Side-chain variants of a minibinder against a Streptomyces DUF6415 protein

The target was a DUF6415 family natural product biosynthesis protein from Streptomyces.

Target sequence: MAATRGDLDTVAELVKRALVPYNRKPDEVDIEVLVERLLDCGILLLTEVVDLDGAAAPLADWHELTSAGPGDGPLARWNYARGLARTLRRMLQLMPAAASR

Starting minibinder sequence: MTIEDLEKVIEILNQILKVLRMIEEVKEQIEELQEEGSAEAKELVKLKKVKVRVLKQQVGGLIEQLQEHLAYIKERDAAEAKNNN

Here is the predicted structure of the unmutated complex.
């Protein structure tokens, strides 16, 4: 149930991978894996942040992103991964353990 | 700047335009719901405002991605010019 320090380090690393500059965008297969892992990170962090002050907006944004899913066309899954990552970063910033970094 | 560099810029710009059109569509839906004014319409407006916020964040992310790509091209081209001299 509770996220460990190692779990939070993993989330931060995956967020970093999704937010690399465009010239380092990974192959589509790697993007699919990254999206899956970012979604798993969300399941973990939602339970950790739900009662924290300031969580309402990133939680609503996460719900909207995941309900809509990736769009169509080029870059769709990459842009989705980046949107998920930005929202997870906002959640991490609410958590005392991540903020001490 | 190569043709491939330009193609990537155009791809990012097309995605920005697509998201901006989505924002306009949702804003029109919000206006219609606000004119209706029912309790149900007011709840839908709250949800659609979250959608607009998320879409605007997507545009911001795409603009950032464009800036990063242009910075990469500029740095690469400067380095190549220095090596040729």
């Amino acid at each position: 149930m509770a996220a460990t320090r190692g779990d939070l380090d993993t989330v931060a690393e995956l967020v970093k991978r999704a937010l690399v500059p465009y010239n380092r965008k990974p192959d589509e297969v790697d993007i699919e894996v990254l999206v899956e892992r970012l979604l798993d990170c969300g399941i973990l962090l939602l339970t950790e942040v739900v009662d924290l002050d300031g969580a309402a907006a990133p939680l609503a944004d996460w719900h909207e992103l995941t309900s809509a899913g990736p769009g169509d066309g080029p870059l769709a899954r990459w842009n989705y991964a980046r949107g998920l990552a930005r929202t997870l970063r906002r959640m991490l910033q609410l958590m005392p353990a991540a903020a001490s970094r | 700047m190569t043709i491939e560099d330009l193609e990537k810029v155009i791809e990012i710009l097309n995605q920005i335009l697509k998201v901006l059109r989505m924002i306009e569509e949702v804003k029109e839906q919000i206006e219609e719901l606000q004119e209706e004014g029912s309790a149900e319409a007011k709840e839908l407006v709250k949800l659609k405002k979250v959608k607009v916020r998320v879409l605007k964040q997507q545009v911001g992310g795409l603009i950032e991605q464009l800036q990063e790509h242009l910075a990469y091209i500029k740095e690469r081209d400067a380095a190549e010019a220095k090596n040729n001299n």

All structures and effects on binding described here were computed predictions, not measurements.

The first candidate carried the binder mutation Y72H, and predicted affinity fell sharply relative to the starting design, which remained the parent. Tyr72, on the binder's second helix, had rested against Asn23 in a target loop. With histidine there, the binder could not be placed reliably on the target. The smaller, more polar ring may have been a poor substitute for the broad face of tyrosine.

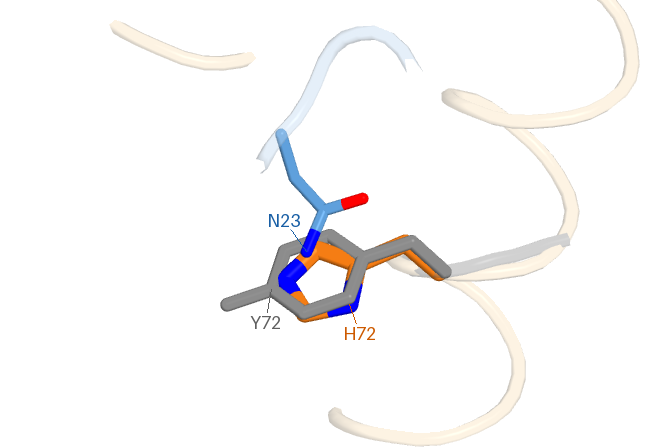
Y72H overlaid on the parent's pose near target Asn23, with the old side chain in gray, the new one in orange and target residues in blue. Here and below, any dashes link polar atoms that lie close in one sampled model; a bond that most other predictions lack is treated as absent in the text.

With R53Y, also on the second helix, the modelled interface deteriorated severely. Binder Arg53 had formed a salt bridge with target Asp61, although it also lay near the like charge of target Arg90. Tyrosine has no positive charge to offer a carboxylate, which may explain why the candidate had no well-defined binding mode.

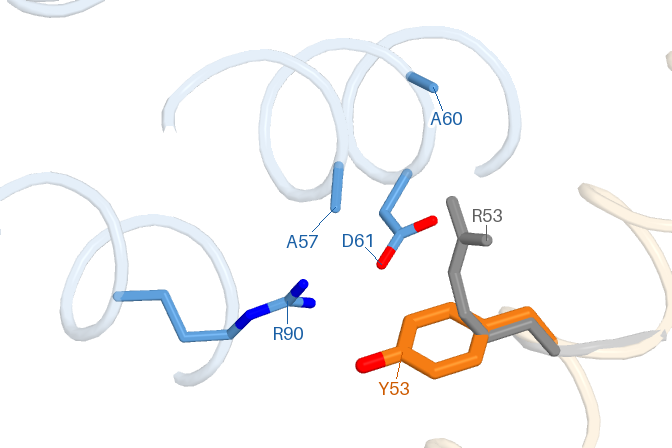
R53Y superimposed on the parent complex, with target Ala57, Ala60, Asp61 and Arg90.

The mutation E68L caused a large decrease in predicted affinity. In the parent, Glu68 lay against target Pro21 and paired with target Arg82, whereas the leucine variant's position was uncertain. A purely hydrophobic side chain probably suited this partly polar site badly.

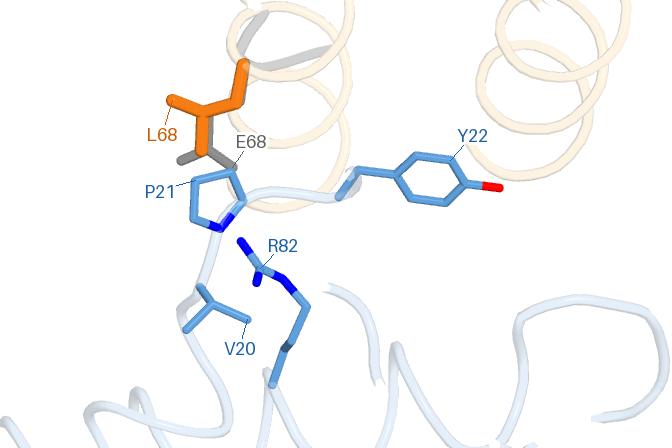
E68L laid onto the parent's pose beside target Val20, Pro21, Tyr22 and Arg82.

On the binder's first helix, E11F lowered predicted affinity. Phenylalanine kept the packing against target Pro74 and Leu75 but could not reproduce the glutamate's hydrogen bond to target Tyr22. Nearby, binder Gln15 lost its contact with target Leu75, and binder Lys18 lost a hydrogen bond to the backbone of target Asp72. A new salt bridge from binder Glu64 to target Arg82 and a hydrogen bond from binder Glu68 to the target's Tyr22 backbone apparently did not compensate.

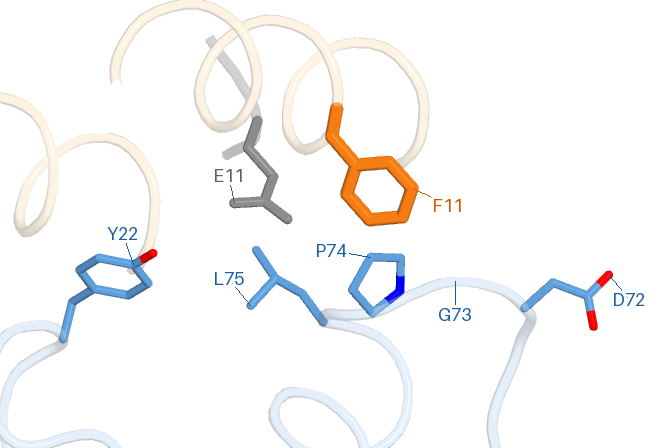
E11F with target Tyr22, Asp72, Gly73, Pro74 and Leu75.

Predicted affinity fell steeply with E64H. Binder Glu64 had only grazed target Arg82, yet the histidine variant gave no dependable complex. Removing a negative charge near that arginine may have mattered, but so slight a contact did not explain the size of the effect.

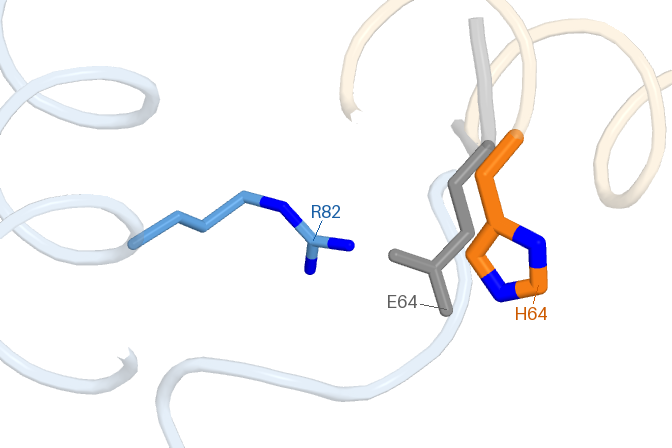
E64H overlaid on the parent's pose next to target Arg82.

The next candidate, K51Y, had a much poorer modelled interface. Binder Lys51 had lain against the target's Glu64, and the model could not settle on a placement once it was replaced. A flexible, positively charged side chain plausibly suited this acidic neighbour better than a rigid aromatic ring.

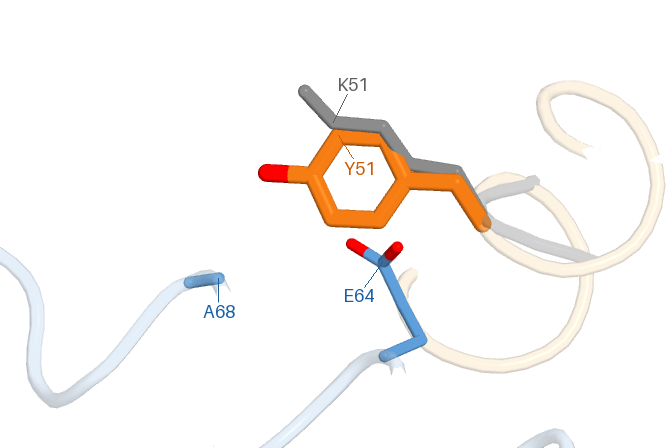
K51Y superimposed on the parent complex near target Glu64 and Ala68.

When R53K was introduced, predicted affinity decreased greatly, and the binding mode became uncertain. Lysine preserved the positive charge, so charge alone was evidently insufficient. The salt bridge to target Asp61 may have depended on arginine's longer reach and its flat guanidinium group, which is well shaped for hydrogen bonding to a carboxylate.

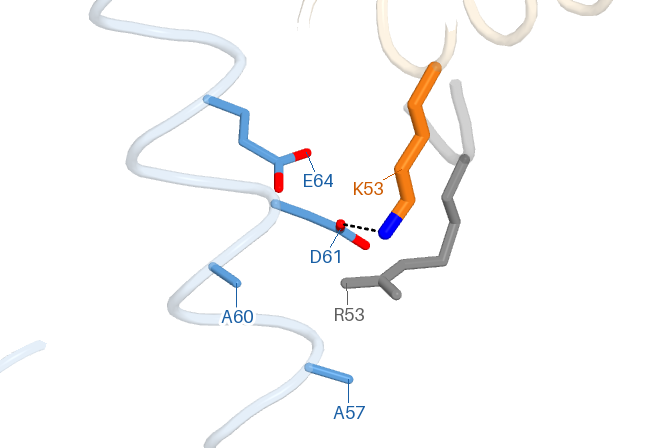
R53K with target Ala57, Ala60, Asp61 and Glu64.

L62P made the modelled interface far worse. Binder Leu62 had packed against target Asn79, and no reliable arrangement emerged with proline. Because proline lacks the backbone amide hydrogen that a helix uses for hydrogen bonding, it probably distorted the second helix as well as removing the leucine's contact.

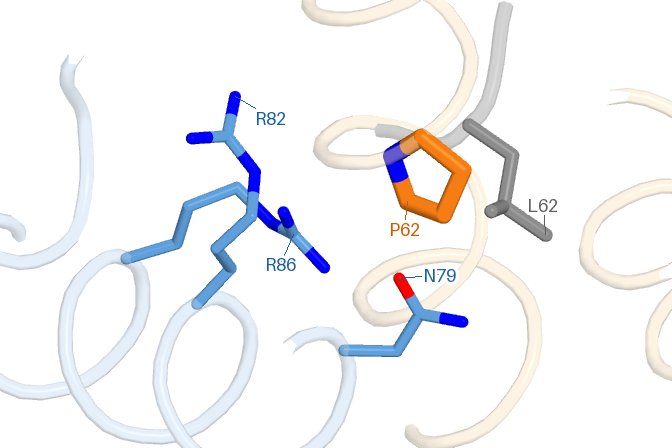
L62P laid onto the parent's pose with target Asn79, Arg82 and Arg86.

One candidate combined E11I with V54K, and its predicted affinity dropped heavily. Binder Glu11 had hydrogen bonded to target Tyr22 and touched target Pro74 and Leu75, while binder Val54 had nestled among target Asp61, Glu64 and Leu65. The new complex was too uncertain to interpret. Isoleucine cannot make that hydrogen bond and lysine may have been too long for the valine's site, but the effects could not be separated.

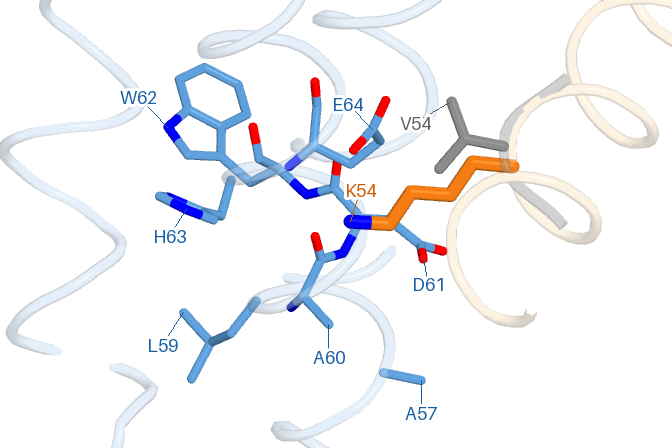
V54K overlaid on the parent's pose, with target residues including Ala60, Asp61 and Glu64.

With Q57D, predicted affinity rose. Binder Gln57 had made a hydrogen bond to target Asp61, whereas Asp57 formed a salt bridge with target Arg86. Binder Arg53 also gained packing against Asp61. The mutation appeared to sort the charges into complementary pairs, with an acid facing the target's arginine and an arginine facing the target's acid. This candidate became the parent.

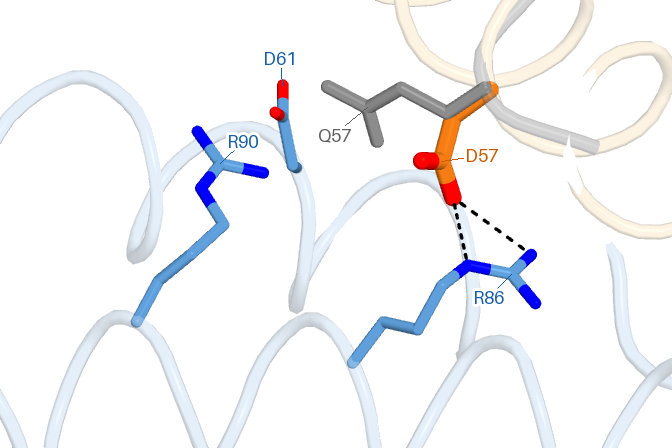
Q57D with target Asp61, Arg86 and Arg90.

In this new background, R53I sharply reduced predicted affinity. The parent's Arg53 hydrogen bonded to the backbone of target Ala57, besides packing and pairing with target Asp61. Isoleucine could supply neither polar interaction, and the binder lost its defined placement. Together with the tyrosine and lysine results, this suggested a specific need for arginine.

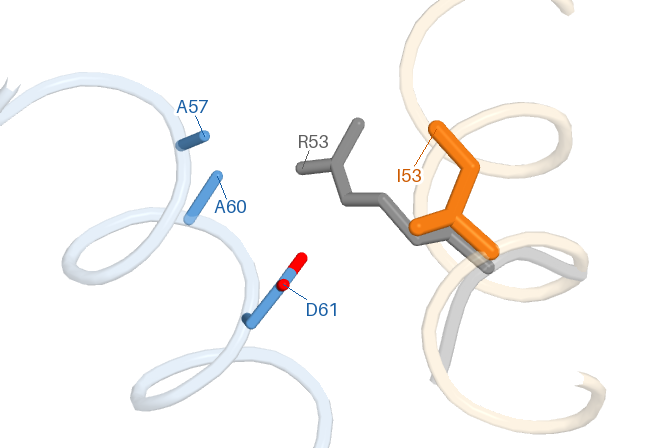
R53I superimposed on the parent complex beside target Ala57, Ala60 and Asp61.

The modelled interface deteriorated greatly with Q58F. Binder Gln58 had made only glancing contact with target Leu65 and Arg86. Phenylalanine did pack against Leu65, but the salt bridge between binder Glu68 and target Arg82 disappeared. These changes did not readily account for so large a decline, although the bulky ring may have been hard to accommodate.

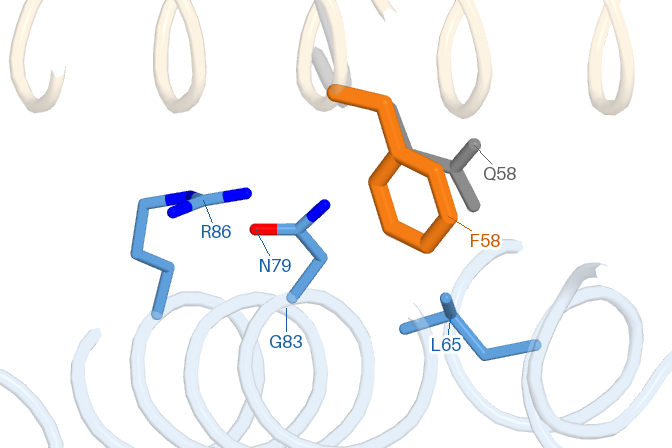
Q58F with target Leu65, Asn79, Gly83 and Arg86.

V54Y brought a steep fall in predicted affinity. The compact binder valine had fitted against target Asp61, Glu64 and Leu65, and with tyrosine no trustworthy complex was obtained. A likely reason was a lack of room for the ring between the binder and target helices.

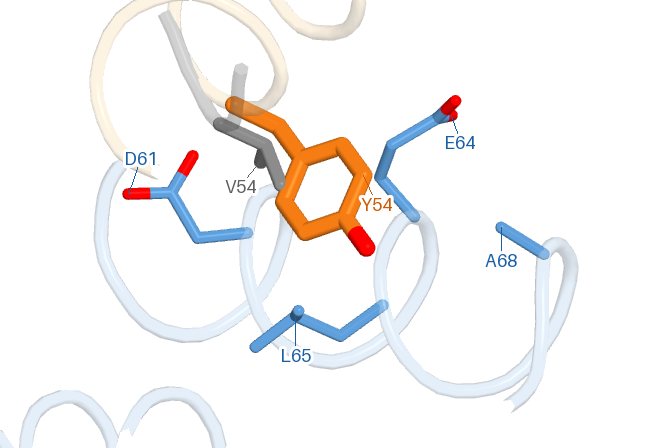
V54Y with target Asp61, Glu64, Leu65 and Ala68.

The first-helix mutation K8Q increased predicted affinity. Both lysine and glutamine lay against target Tyr22, and elsewhere binder Glu68 lost its packing with target Pro21 and its salt bridge to target Arg82. The contacts therefore did not explain the gain, though they indicated that this salt bridge was dispensable. K8Q was carried forward with Q57D.

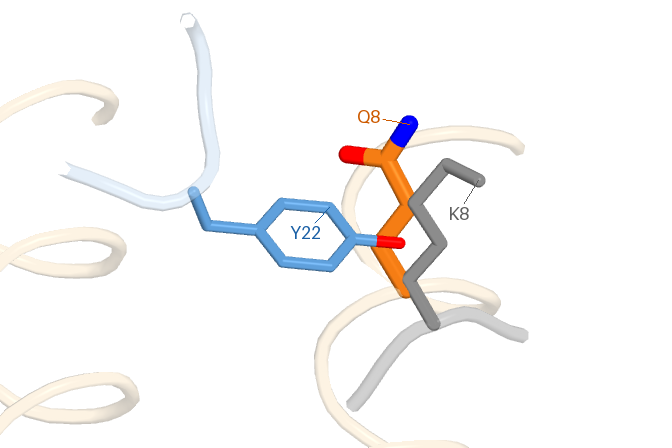
K8Q beside target Tyr22.

For Y72Q, predicted affinity was far below that of the parent. Glutamine still touched target Asn23, and the candidate even added contacts: binder Asp57 made a backbone hydrogen bond to target Arg86, and binder Leu62 and Glu68 met target Asn79 and Pro21, respectively. The loss was not evident from these contacts, but the histidine and glutamine results both pointed to a preference for tyrosine's larger ring.

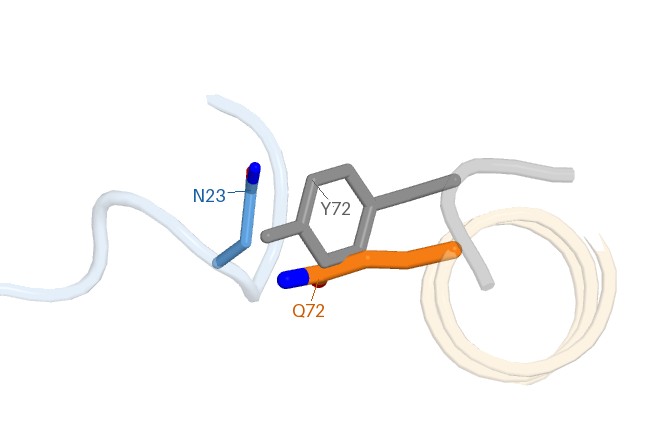
Y72Q beside target Asn23.

Introducing V54R severely degraded the modelled interface and left the binder's position unresolved. Arginine might have been expected to complement target Asp61 and Glu64, which flanked the valine. However, every candidate with a larger residue at binder position 54 had fared badly, suggesting that fit mattered more there than charge.

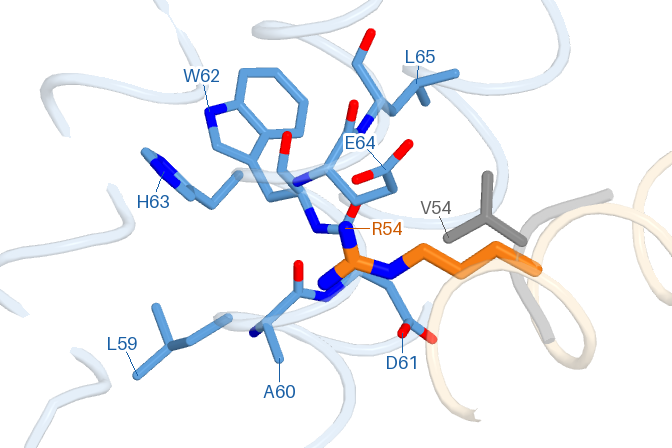
V54R laid onto the parent's pose, with target residues including Asp61, Glu64 and Leu65.

The candidate bearing Q15L showed a rise in predicted affinity. Like the glutamine before it, Leu15 on the binder's first helix rested against target Leu75. Binder Leu62 regained its contact with target Asn79, while binder Glu11 lost its contact with target Pro74. Matching the target's leucine with another hydrophobic side chain was probably more favorable than covering it with a polar amide. Q15L joined the parent.

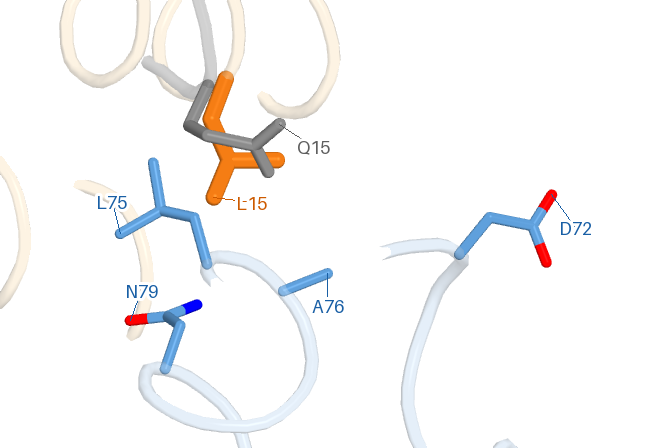
Q15L with target Asp72, Leu75, Ala76 and Asn79.

G61S and E68S were made together, and the modelled interface improved. Binder Gly61 had scarcely reached target Arg86, whereas Ser61 packed against it and hydrogen bonded to target Asn79 and Arg82. Binder Glu68 had by now only brushed target Pro21, while Ser68 sat against that proline and hydrogen bonded to the backbone of target Tyr22.

Elsewhere, binder Leu15 reached target Ala76, binder Gln58 made a backbone hydrogen bond to target Asn79, and binder Glu64 paired with target Arg82. Small hydroxyl side chains seemed to supply hydrogen bonds while letting the helix lie close to the target. Neither mutation was tested alone, so neither could be given the credit, and both were kept.

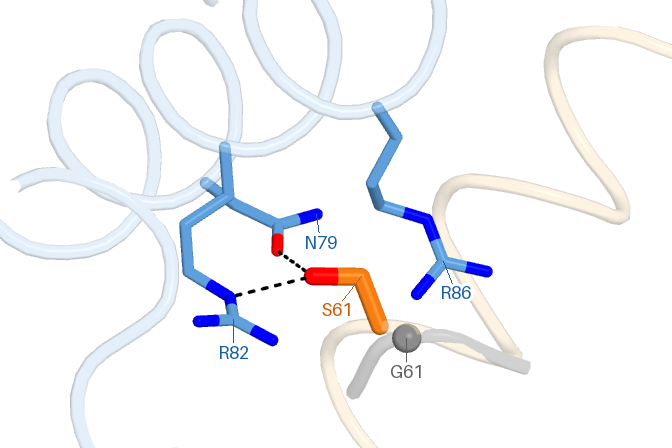
G61S with target Asn79, Arg82 and Arg86.

K18H left predicted affinity essentially unchanged. Although binder Lys18 had reached the backbone of target Asp72 in the starting design, it had no persistent target contact in this parent, and histidine made none either. Lysine was retained.

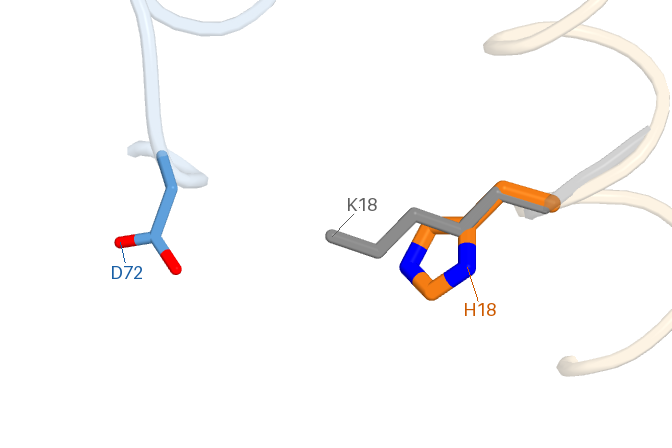
K18H near target Asp72.

The best design overall thus carried K8Q, Q15L, Q57D, G61S and E68S. Its complex was modelled with confidence, and its predicted affinity was far higher than that of the starting design.

Final minibinder sequence: MTIEDLEQVIEILNLILKVLRMIEEVKEQIEELQEEGSAEAKELVKLKKVKVRVLKDQVGSLIEQLQSHLAYIKERDAAEAKNNN

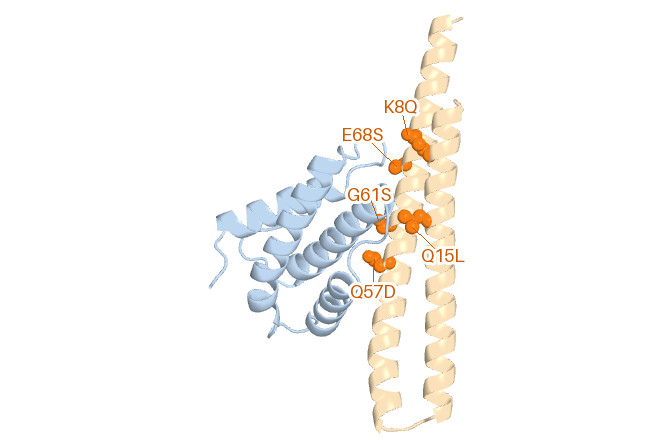
The whole final complex, with the target in pale blue, the binder in pale orange and the side chains that differ from the start as orange spheres.

Against this target, the predictions favored a binder whose second helix matched the charged and polar surface closely. That meant arginine at position 53 for target Asp61, aspartate at 57 for target Arg86, and glutamate at 64, which in the final complex paired with target Arg82 and Arg86. Compact Val54 and flexible Lys51 on the binder suited the region around target Glu64, and binder Leu62 packed against target Asn79. Serines at binder positions 61 and 68 were favored as a pair, the former hydrogen bonding to target Asn79 and Arg82 and the latter to the target's Tyr22 backbone.

The target loop from Val20 to Asn23 was also covered by binder Tyr72, where the large ring was preferred, and by binder Gln65 and His69, which were never varied. On the first helix, the predictions favored leucine at 15 against target Leu75 and Ala76, glutamine over lysine at 8, and glutamate over phenylalanine at 11, while position 18 tolerated histidine. They disfavored every tested replacement of binder Arg53, even lysine, along with larger residues at 54, bulky rings at 51 or 58, histidine at 64, leucine at 68, smaller polar residues at 72 and proline within the second helix.